# Antibody replacements against a DUF1871 protein

The target, a DUF1871 domain-containing protein from Bacillales: MNTAEMNTQLVLLLKKWDPFKVGPNHYDTEIADVIQATHSTEDSKHLAGAIQHIYEFSFEEFIPFIHCEVIAEKLLHIKNQASCSL

The starting antibody Fv: VH: QVQLVQSGAEVKETGESLNISCKVSGNVPTRFSVSWVRQMPGNGLEWMGRIQLEHSITNYRPSFQGHVTISADKSTSTAYLQWRSLKASDTAMYYCARLRVEVFPGQIRFTPDGIWGQGTMVTVSS VL: EIVMTQSPLTLPVTPGAPASISCRSSQSVEDYFGINYLDWYLQKPGQSPQLLIYLASYRDSGVPDRFSGSGSGTDFTLKISRVEAEDVGVYYCMQRHEGFDFGQGTRLEIK

A model of the two together, with the target as the first chain:
């Protein structure tokens, strides 16, 4: 899986996540930032913290860290599958 | 340069409805949040709930949920605190404030603004 | 909901003397990156609250350097090195890690 295909899978995952119940089309900036964070870390807790900071800062609303951990683990799973397919 | 300007003092009777306002003036960010804070006579500050103006994302302290309604009009950058039926225990000073949830990612020097309205005194008599 | 407990609740101070106010939270207000979401406010008589310290230790713009904040996790302190008459009022700590919770306040009085 190349980087473009991996990013497509990451976007598809993040578009399903509507933590503030505002509709899935309201997160394009945040999704882009999360994809960049996903490429820069292998640690699910670090990525969860980054997701929490990105969404909470952008929407000025709290998200439980545990919800961000669930998403971070799924994102890293996709990334690890792309890396291991050699 | 951002200011929070609240509506004037209110004297009401139990059972009446009330809507008080908090207007945000100046260059308002699109996702500006307003919190409502109650201060009962002789008591401390109590966060009631908040609203993010662009998307009307609301969050309430559980003890206030169902007792007040927080809403906004983003075209006028105004937040509202509303009662359908006032009780004598609603007598208090009510502040609106910008209480930020998070800091700017990667920069801990971001100041949370610390902006408060002047307060709205609400007096409810039986 | 995080319970914020301040001590003392009333603090009479001689002008020019130091003052210290404690704030303790029922759970940590520190995030994974070590940022402590603890602010200090002053409400002067007849005024709205005003921010003094944010993120445990950073002074807001225009706040005199005689005010300092410290602490982490669950234990925080506000110090005033030399109390002045203009410092009279009620001091609140507030957490913003999960929701918003104020301490009960510390009334600083000149004696």

HC and LC mark the antibody's heavy and light chains, each numbered sequentially. Residues without either label belong to the target.

The site includes a helical stretch bearing His46, His53, Glu56 and Phe57, followed by a loop bearing Glu60, Glu61 and Phe62. Phe20, Val22 and Glu30 lie along one flank. All structures and changes in binding described here are predictions, with no measurement behind them.

## Design 1

HC Ser33→Asn in CDR-H1 and LC His97→Leu in CDR-L3 together rank worse than the start. HC Ser33 hydrogen-bonds to Glu60, while LC His97 only grazes Phe62. The new complex cannot be modelled reliably, so contacts offer no explanation.

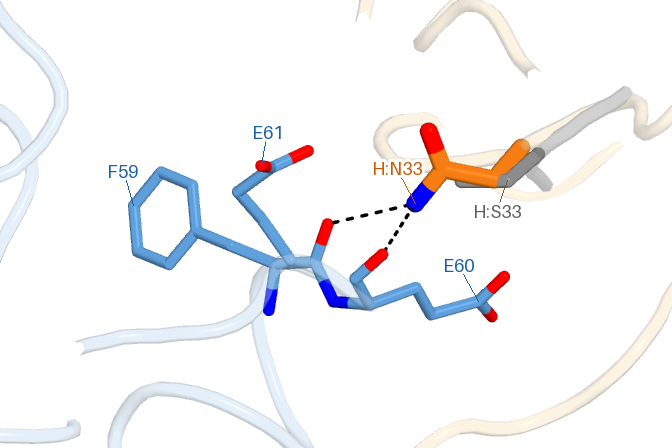
HC Ser33→Asn near Phe59, Glu60 and Glu61, with the old side chain gray, the new one orange and target residues blue. These views use one predicted model apiece and draw its polar contacts as dashes; some don't hold up in repeat predictions, and the text doesn't count them.

## Design 2

With HC Ile57→Pro in CDR-H2 and LC Arg96→Lys in CDR-L3, the predicted effect is negative. HC Ile57 rests against Phe20, Val22 and Glu61, but proline reaches only Glu61. LC position 96 skims Phe62 either way. Losing hydrophobic cover is a plausible cost, although hydrogen bonds to Ser58 and Glu60 also disappear.

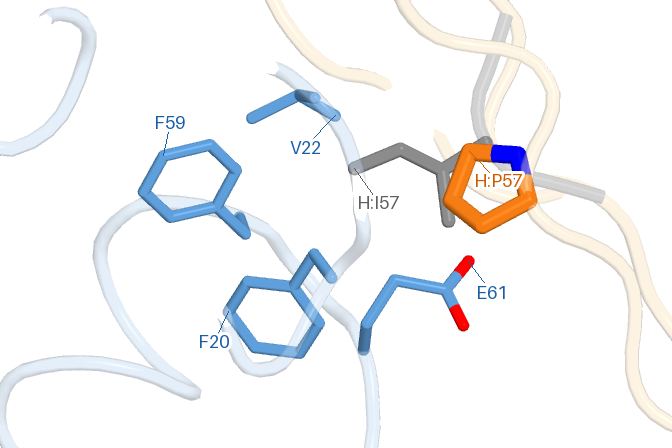
HC Ile57→Pro with Phe20, Val22, Phe59 and Glu61.

## Design 3

HC Phe104→Pro in CDR-H3 and LC Phe33→His in CDR-L1 give a predicted gain, and both are carried forward. Proline preserves the contact with Phe57, and its neighbor HC Pro105 now reaches Ile54. Histidine keeps the ring contacts with His46, Gly49 and His53 and adds a hydrogen bond to the His46 backbone. LC Tyr37 gains a hydrogen bond to His53, while those to Asp43 and from the HC Ser33 backbone to Glu60 are lost. Proline may steady the loop, but either replacement could be responsible.

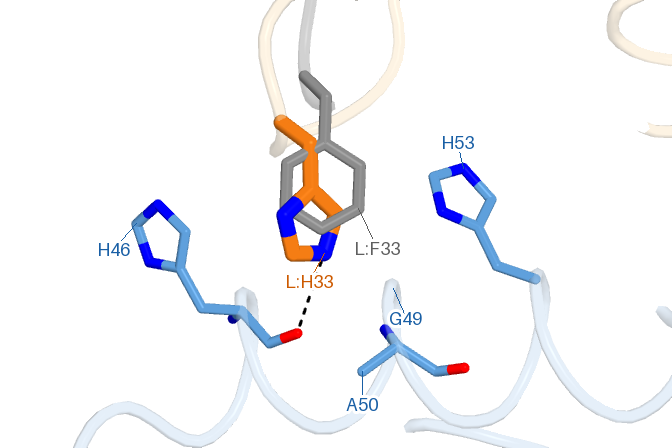
LC Phe33→His with His46, Gly49, Ala50 and His53.

## Design 4

Combining LC Asp31→Glu in CDR-L1 with LC Phe100→Tyr in CDR-L3 brings a large predicted loss. The aspartate hydrogen-bonds to His53, and the phenylalanine lies against Phe62. Both replacements are chemically mild, yet no dependable binding arrangement emerges. These positions may have little spare room, though the cause remains unknown.

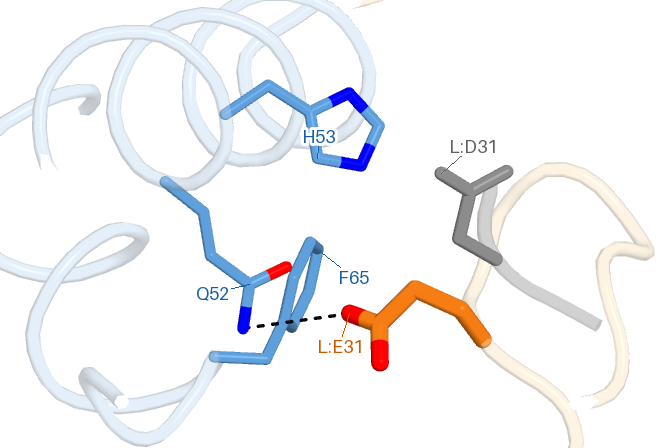
LC Asp31→Glu with Gln52, His53 and Phe65.

## Design 5

HC Arg31→Glu in CDR-H1, paired with HC Val103→Leu in CDR-H3, scores far below the best design so far. The arginine forms a salt bridge with Glu30, hydrogen-bonds to Ser58 and leans on Phe59. Glutamate retains only glancing contacts and brings negative charge to an acidic surface, the likeliest problem. HC position 103 goes from brushing Phe57 to a backbone hydrogen bond with His53, but LC Tyr37 loses its own bond to that histidine.

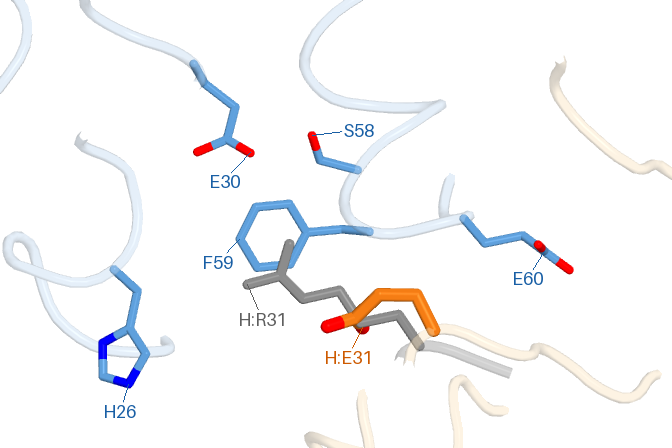
HC Arg31→Glu with His26, Glu30, Ser58, Phe59 and Glu60.

## Design 6

HC Ile57→Leu in CDR-H2 and HC Glu102→Ala in CDR-H3 make the antibody more likely to bind, by the model, and both are kept. Leucine holds Phe20 and Glu61 but releases Val22. Alanine gives up His53 while staying against Glu56 and Phe57. The old glutamate sat close to the like-charged Glu56, so relief of repulsion is a reasonable explanation, though neither replacement is tested alone.

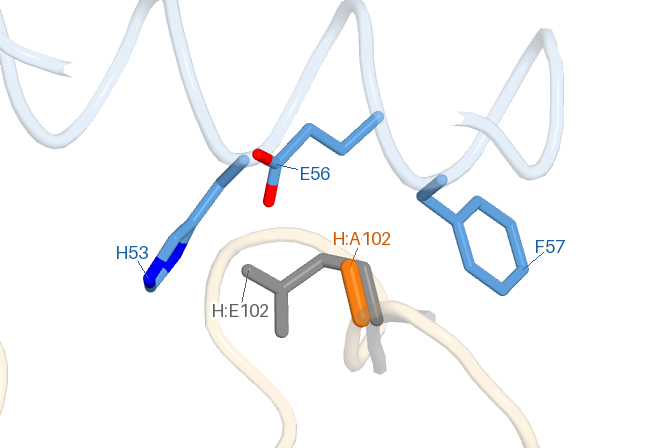
HC Glu102→Ala with His53, Glu56 and Phe57.

## Design 7

The next design adds HC Ser33→Gly in CDR-H1 and reverts CDR-L1 with LC His33→Phe. It ranks better and becomes the best design so far. Glycine gives up serine's hydrogen bond to Glu60 and hardly meets that residue. Phenylalanine covers His46, Gly49, Ala50 and His53 as histidine did, without the hydrogen bonds to the His46 and Ala50 backbone. The contacts do not explain the improvement, but those bonds appear dispensable.

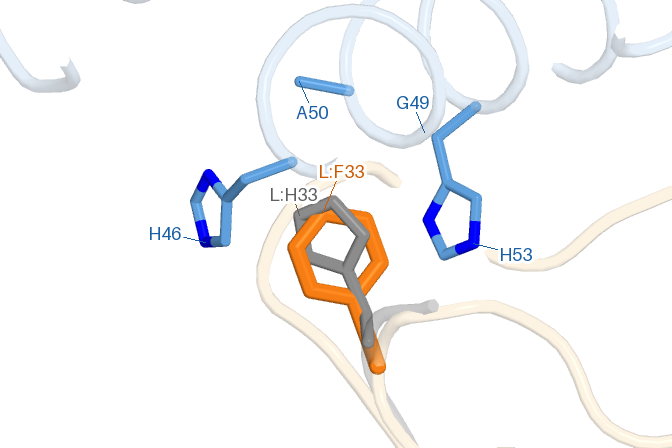
LC His33→Phe with His46, Gly49, Ala50 and His53.

## Design 8

A predicted loss follows HC His55→Pro in CDR-H2 and LC Gly99→Arg in CDR-L3. The histidine spans Val22 and Phe59, whereas proline meets only Val22. Arginine, like glycine, scarcely reaches Phe62. HC Val101 also loses its backbone hydrogen bond to Glu60, and HC Pro105 leaves Phe57, so the cost may be spread across several loops.

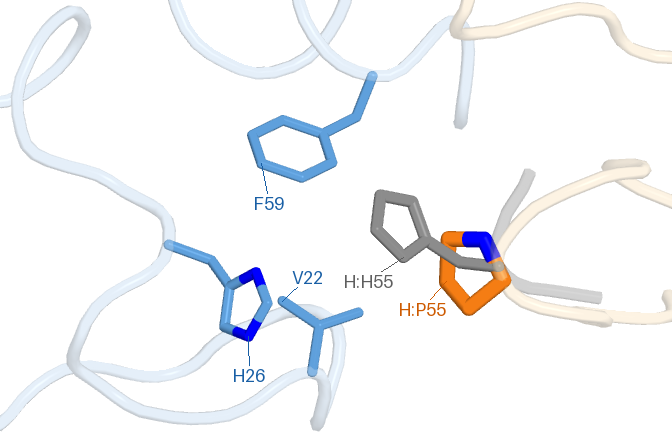
HC His55→Pro with Val22, His26 and Phe59.

## Design 9

Two CDR-H3 replacements, HC Ala102→Ile and HC Phe110→Val, rank worse. Isoleucine adds His53 to alanine's contacts, but valine cannot maintain phenylalanine's contact with Phe57. HC Pro104 and HC Pro105 come away from Phe57 too, and the latter from Ile54. Either replacement may disrupt this hydrophobic cluster.

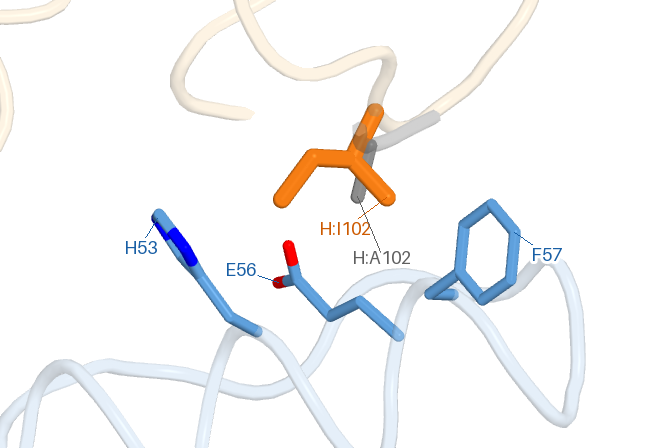
HC Ala102→Ile with His53, Glu56 and Phe57.

## Design 10

HC Leu57→Tyr in CDR-H2 with HC Arg100→His in CDR-H3 is less likely to bind, by the model. Tyrosine keeps Glu61 but loses Phe20, as proline did. Histidine, shorter than arginine and mostly neutral, gives up the salt bridge to Glu60. HC Arg98 forms one instead, but the HC Val101 backbone bond is lost. Both replacements could contribute.

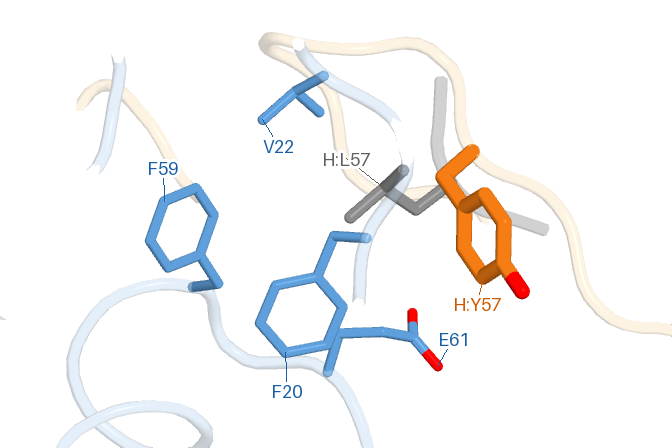
HC Leu57→Tyr with Phe20, Val22, Phe59 and Glu61.

## Design 11

The predicted effect of HC Arg50→Asn in CDR-H2 plus LC Phe100→Arg in CDR-L3 is negative. HC Arg50 forms a salt bridge with Glu61 and a hydrogen bond to the Glu60 backbone, while asparagine manages only a hydrogen bond to Glu61. The LC arginine abandons Phe62 and finds no lasting partner. This suggests that positive charge helps only where it can reach a suitable group.

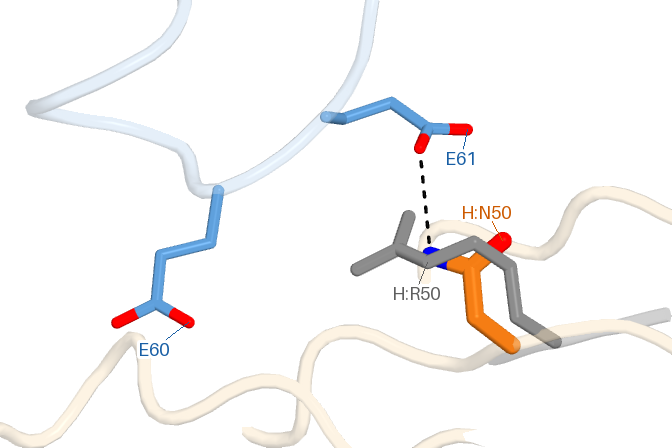
HC Arg50→Asn with Glu60 and Glu61.

## Design 12

HC Pro105→Tyr in CDR-H3 and LC Arg96→Ile in CDR-L3 score below the best design so far. Proline nestles among His53, Ile54 and Phe57. The larger tyrosine keeps Ile54 but trades the others for Ala37 and Ala50, and isoleucine loses arginine's faint contact with Phe62. HC Arg100 and HC Val101 lose their bonds to Glu60 while other residues take over, suggesting a less favorable seating of CDR-H3.

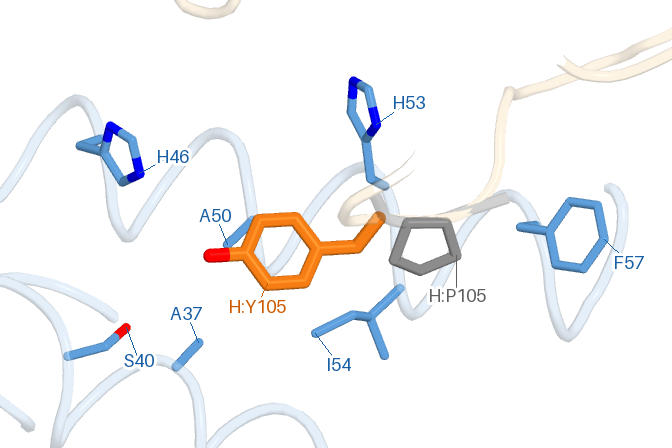
HC Pro105→Tyr with Ala37, Ser40, His46, Ala50, His53, Ile54 and Phe57.

## Design 13

Changing adjacent CDR-H3 residues, HC Arg100→Glu and HC Val101→Ile, produces a predicted loss. Glutamate replaces the salt bridge to Glu60 with a like charge that makes little contact. Isoleucine retains valine's contacts with Glu56, Glu60, Glu61 and Phe62, but not its backbone hydrogen bond. HC Arg31 also loses Glu30. Charge reversal is the more obvious suspect, even with HC Arg98 stepping in at Glu60.

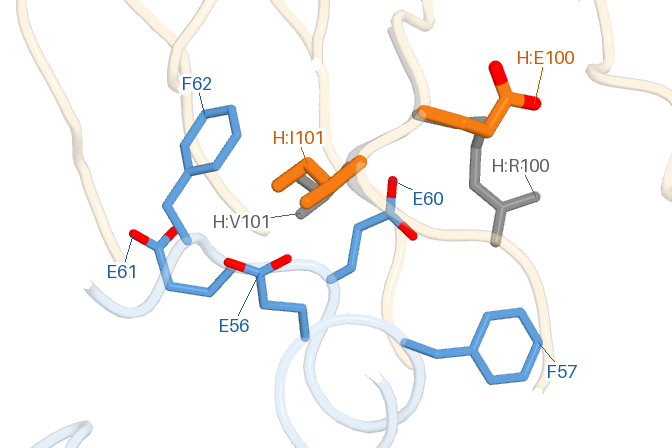
HC Val101→Ile and HC Arg100→Glu with Glu56, Phe57, Glu60, Glu61 and Phe62.

## Design 14

LC Ile35→Leu in CDR-L1 and LC Gly99→Val in CDR-L3 leave the ranking about the same, and neither is kept. Leucine, like isoleucine, only brushes His53. Valine makes fuller contact with Phe62 than glycine does, and HC Arg50 reaches that ring too. These added contacts bring no clear predicted benefit.

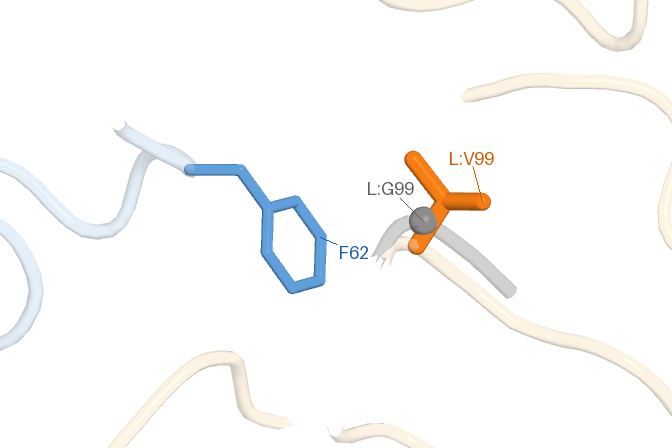
LC Gly99→Val with Phe62.

## Design 15

HC Val101→Asn in CDR-H3 together with LC Phe33→Tyr in CDR-L1 ranks worse. Of valine's partners, polar asparagine keeps only Phe62, losing Glu56, Glu60 and Glu61. Tyrosine preserves phenylalanine's contacts and adds hydrogen bonds to the His46 and Ala50 backbone. Weaker packing in CDR-H3, where HC Pro105 also leaves Phe57, seems the likelier cause.

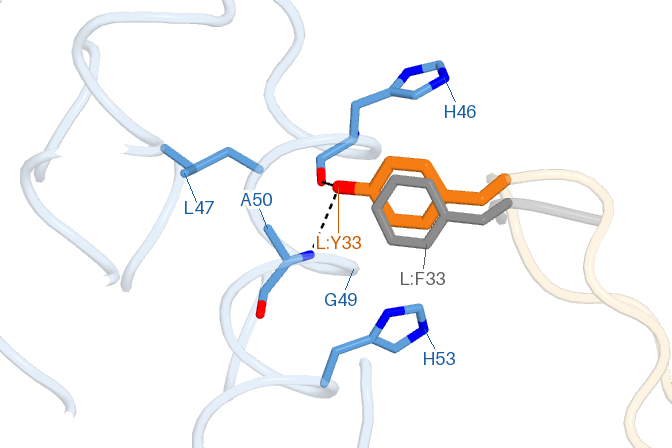
LC Phe33→Tyr with His46, Leu47, Gly49, Ala50 and His53.

## The resulting antibody

Design 7 is the best overall. It carries HC Ser33→Gly, HC Ile57→Leu, HC Glu102→Ala and HC Phe104→Pro, with the light chain back to its starting sequence. It ranks far better than the start, and its predicted interface is moderately confident.

Its sequence: VH: QVQLVQSGAEVKETGESLNISCKVSGNVPTRFGVSWVRQMPGNGLEWMGRIQLEHSLTNYRPSFQGHVTISADKSTSTAYLQWRSLKASDTAMYYCARLRVAVPPGQIRFTPDGIWGQGTMVTVSS VL: EIVMTQSPLTLPVTPGAPASISCRSSQSVEDYFGINYLDWYLQKPGQSPQLLIYLASYRDSGVPDRFSGSGSGTDFTLKISRVEAEDVGVYYCMQRHEGFDFGQGTRLEIK

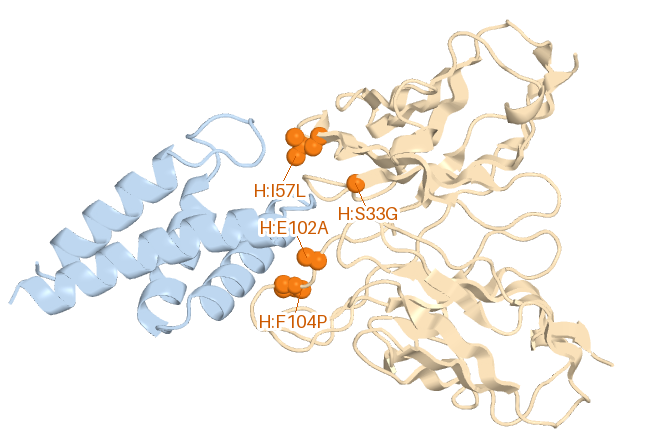
The whole final complex, with the target pale blue, the binder pale orange and side chains that differ from the start as orange spheres.

## What this target wants

Because replacements come in pairs, preferences at single positions are inferences. The predictions favor arginines at HC positions 31, 50 and 100, facing Glu30, Glu61 and Glu60 respectively, and a small neutral residue at HC position 102 beside Glu56.

They also favor close nonpolar packing: HC Val101 against the Glu60 loop, HC Pro104, HC Pro105 and HC Phe110 around Phe57, and a branched aliphatic side chain at HC position 57 against Phe20. HC His55 covers Val22 and Phe59. LC Phe33 lies along the helix and LC Phe100 against Phe62, while LC Asp31 and LC Tyr37 hydrogen-bond to His53.

The predictions disfavor acidic side chains near the target's glutamates, proline at HC positions 55 and 57, and changes that pull CDR-H3 away from Phe57. An extra hydrogen bond or contact is not, by itself, a sign of better predicted binding.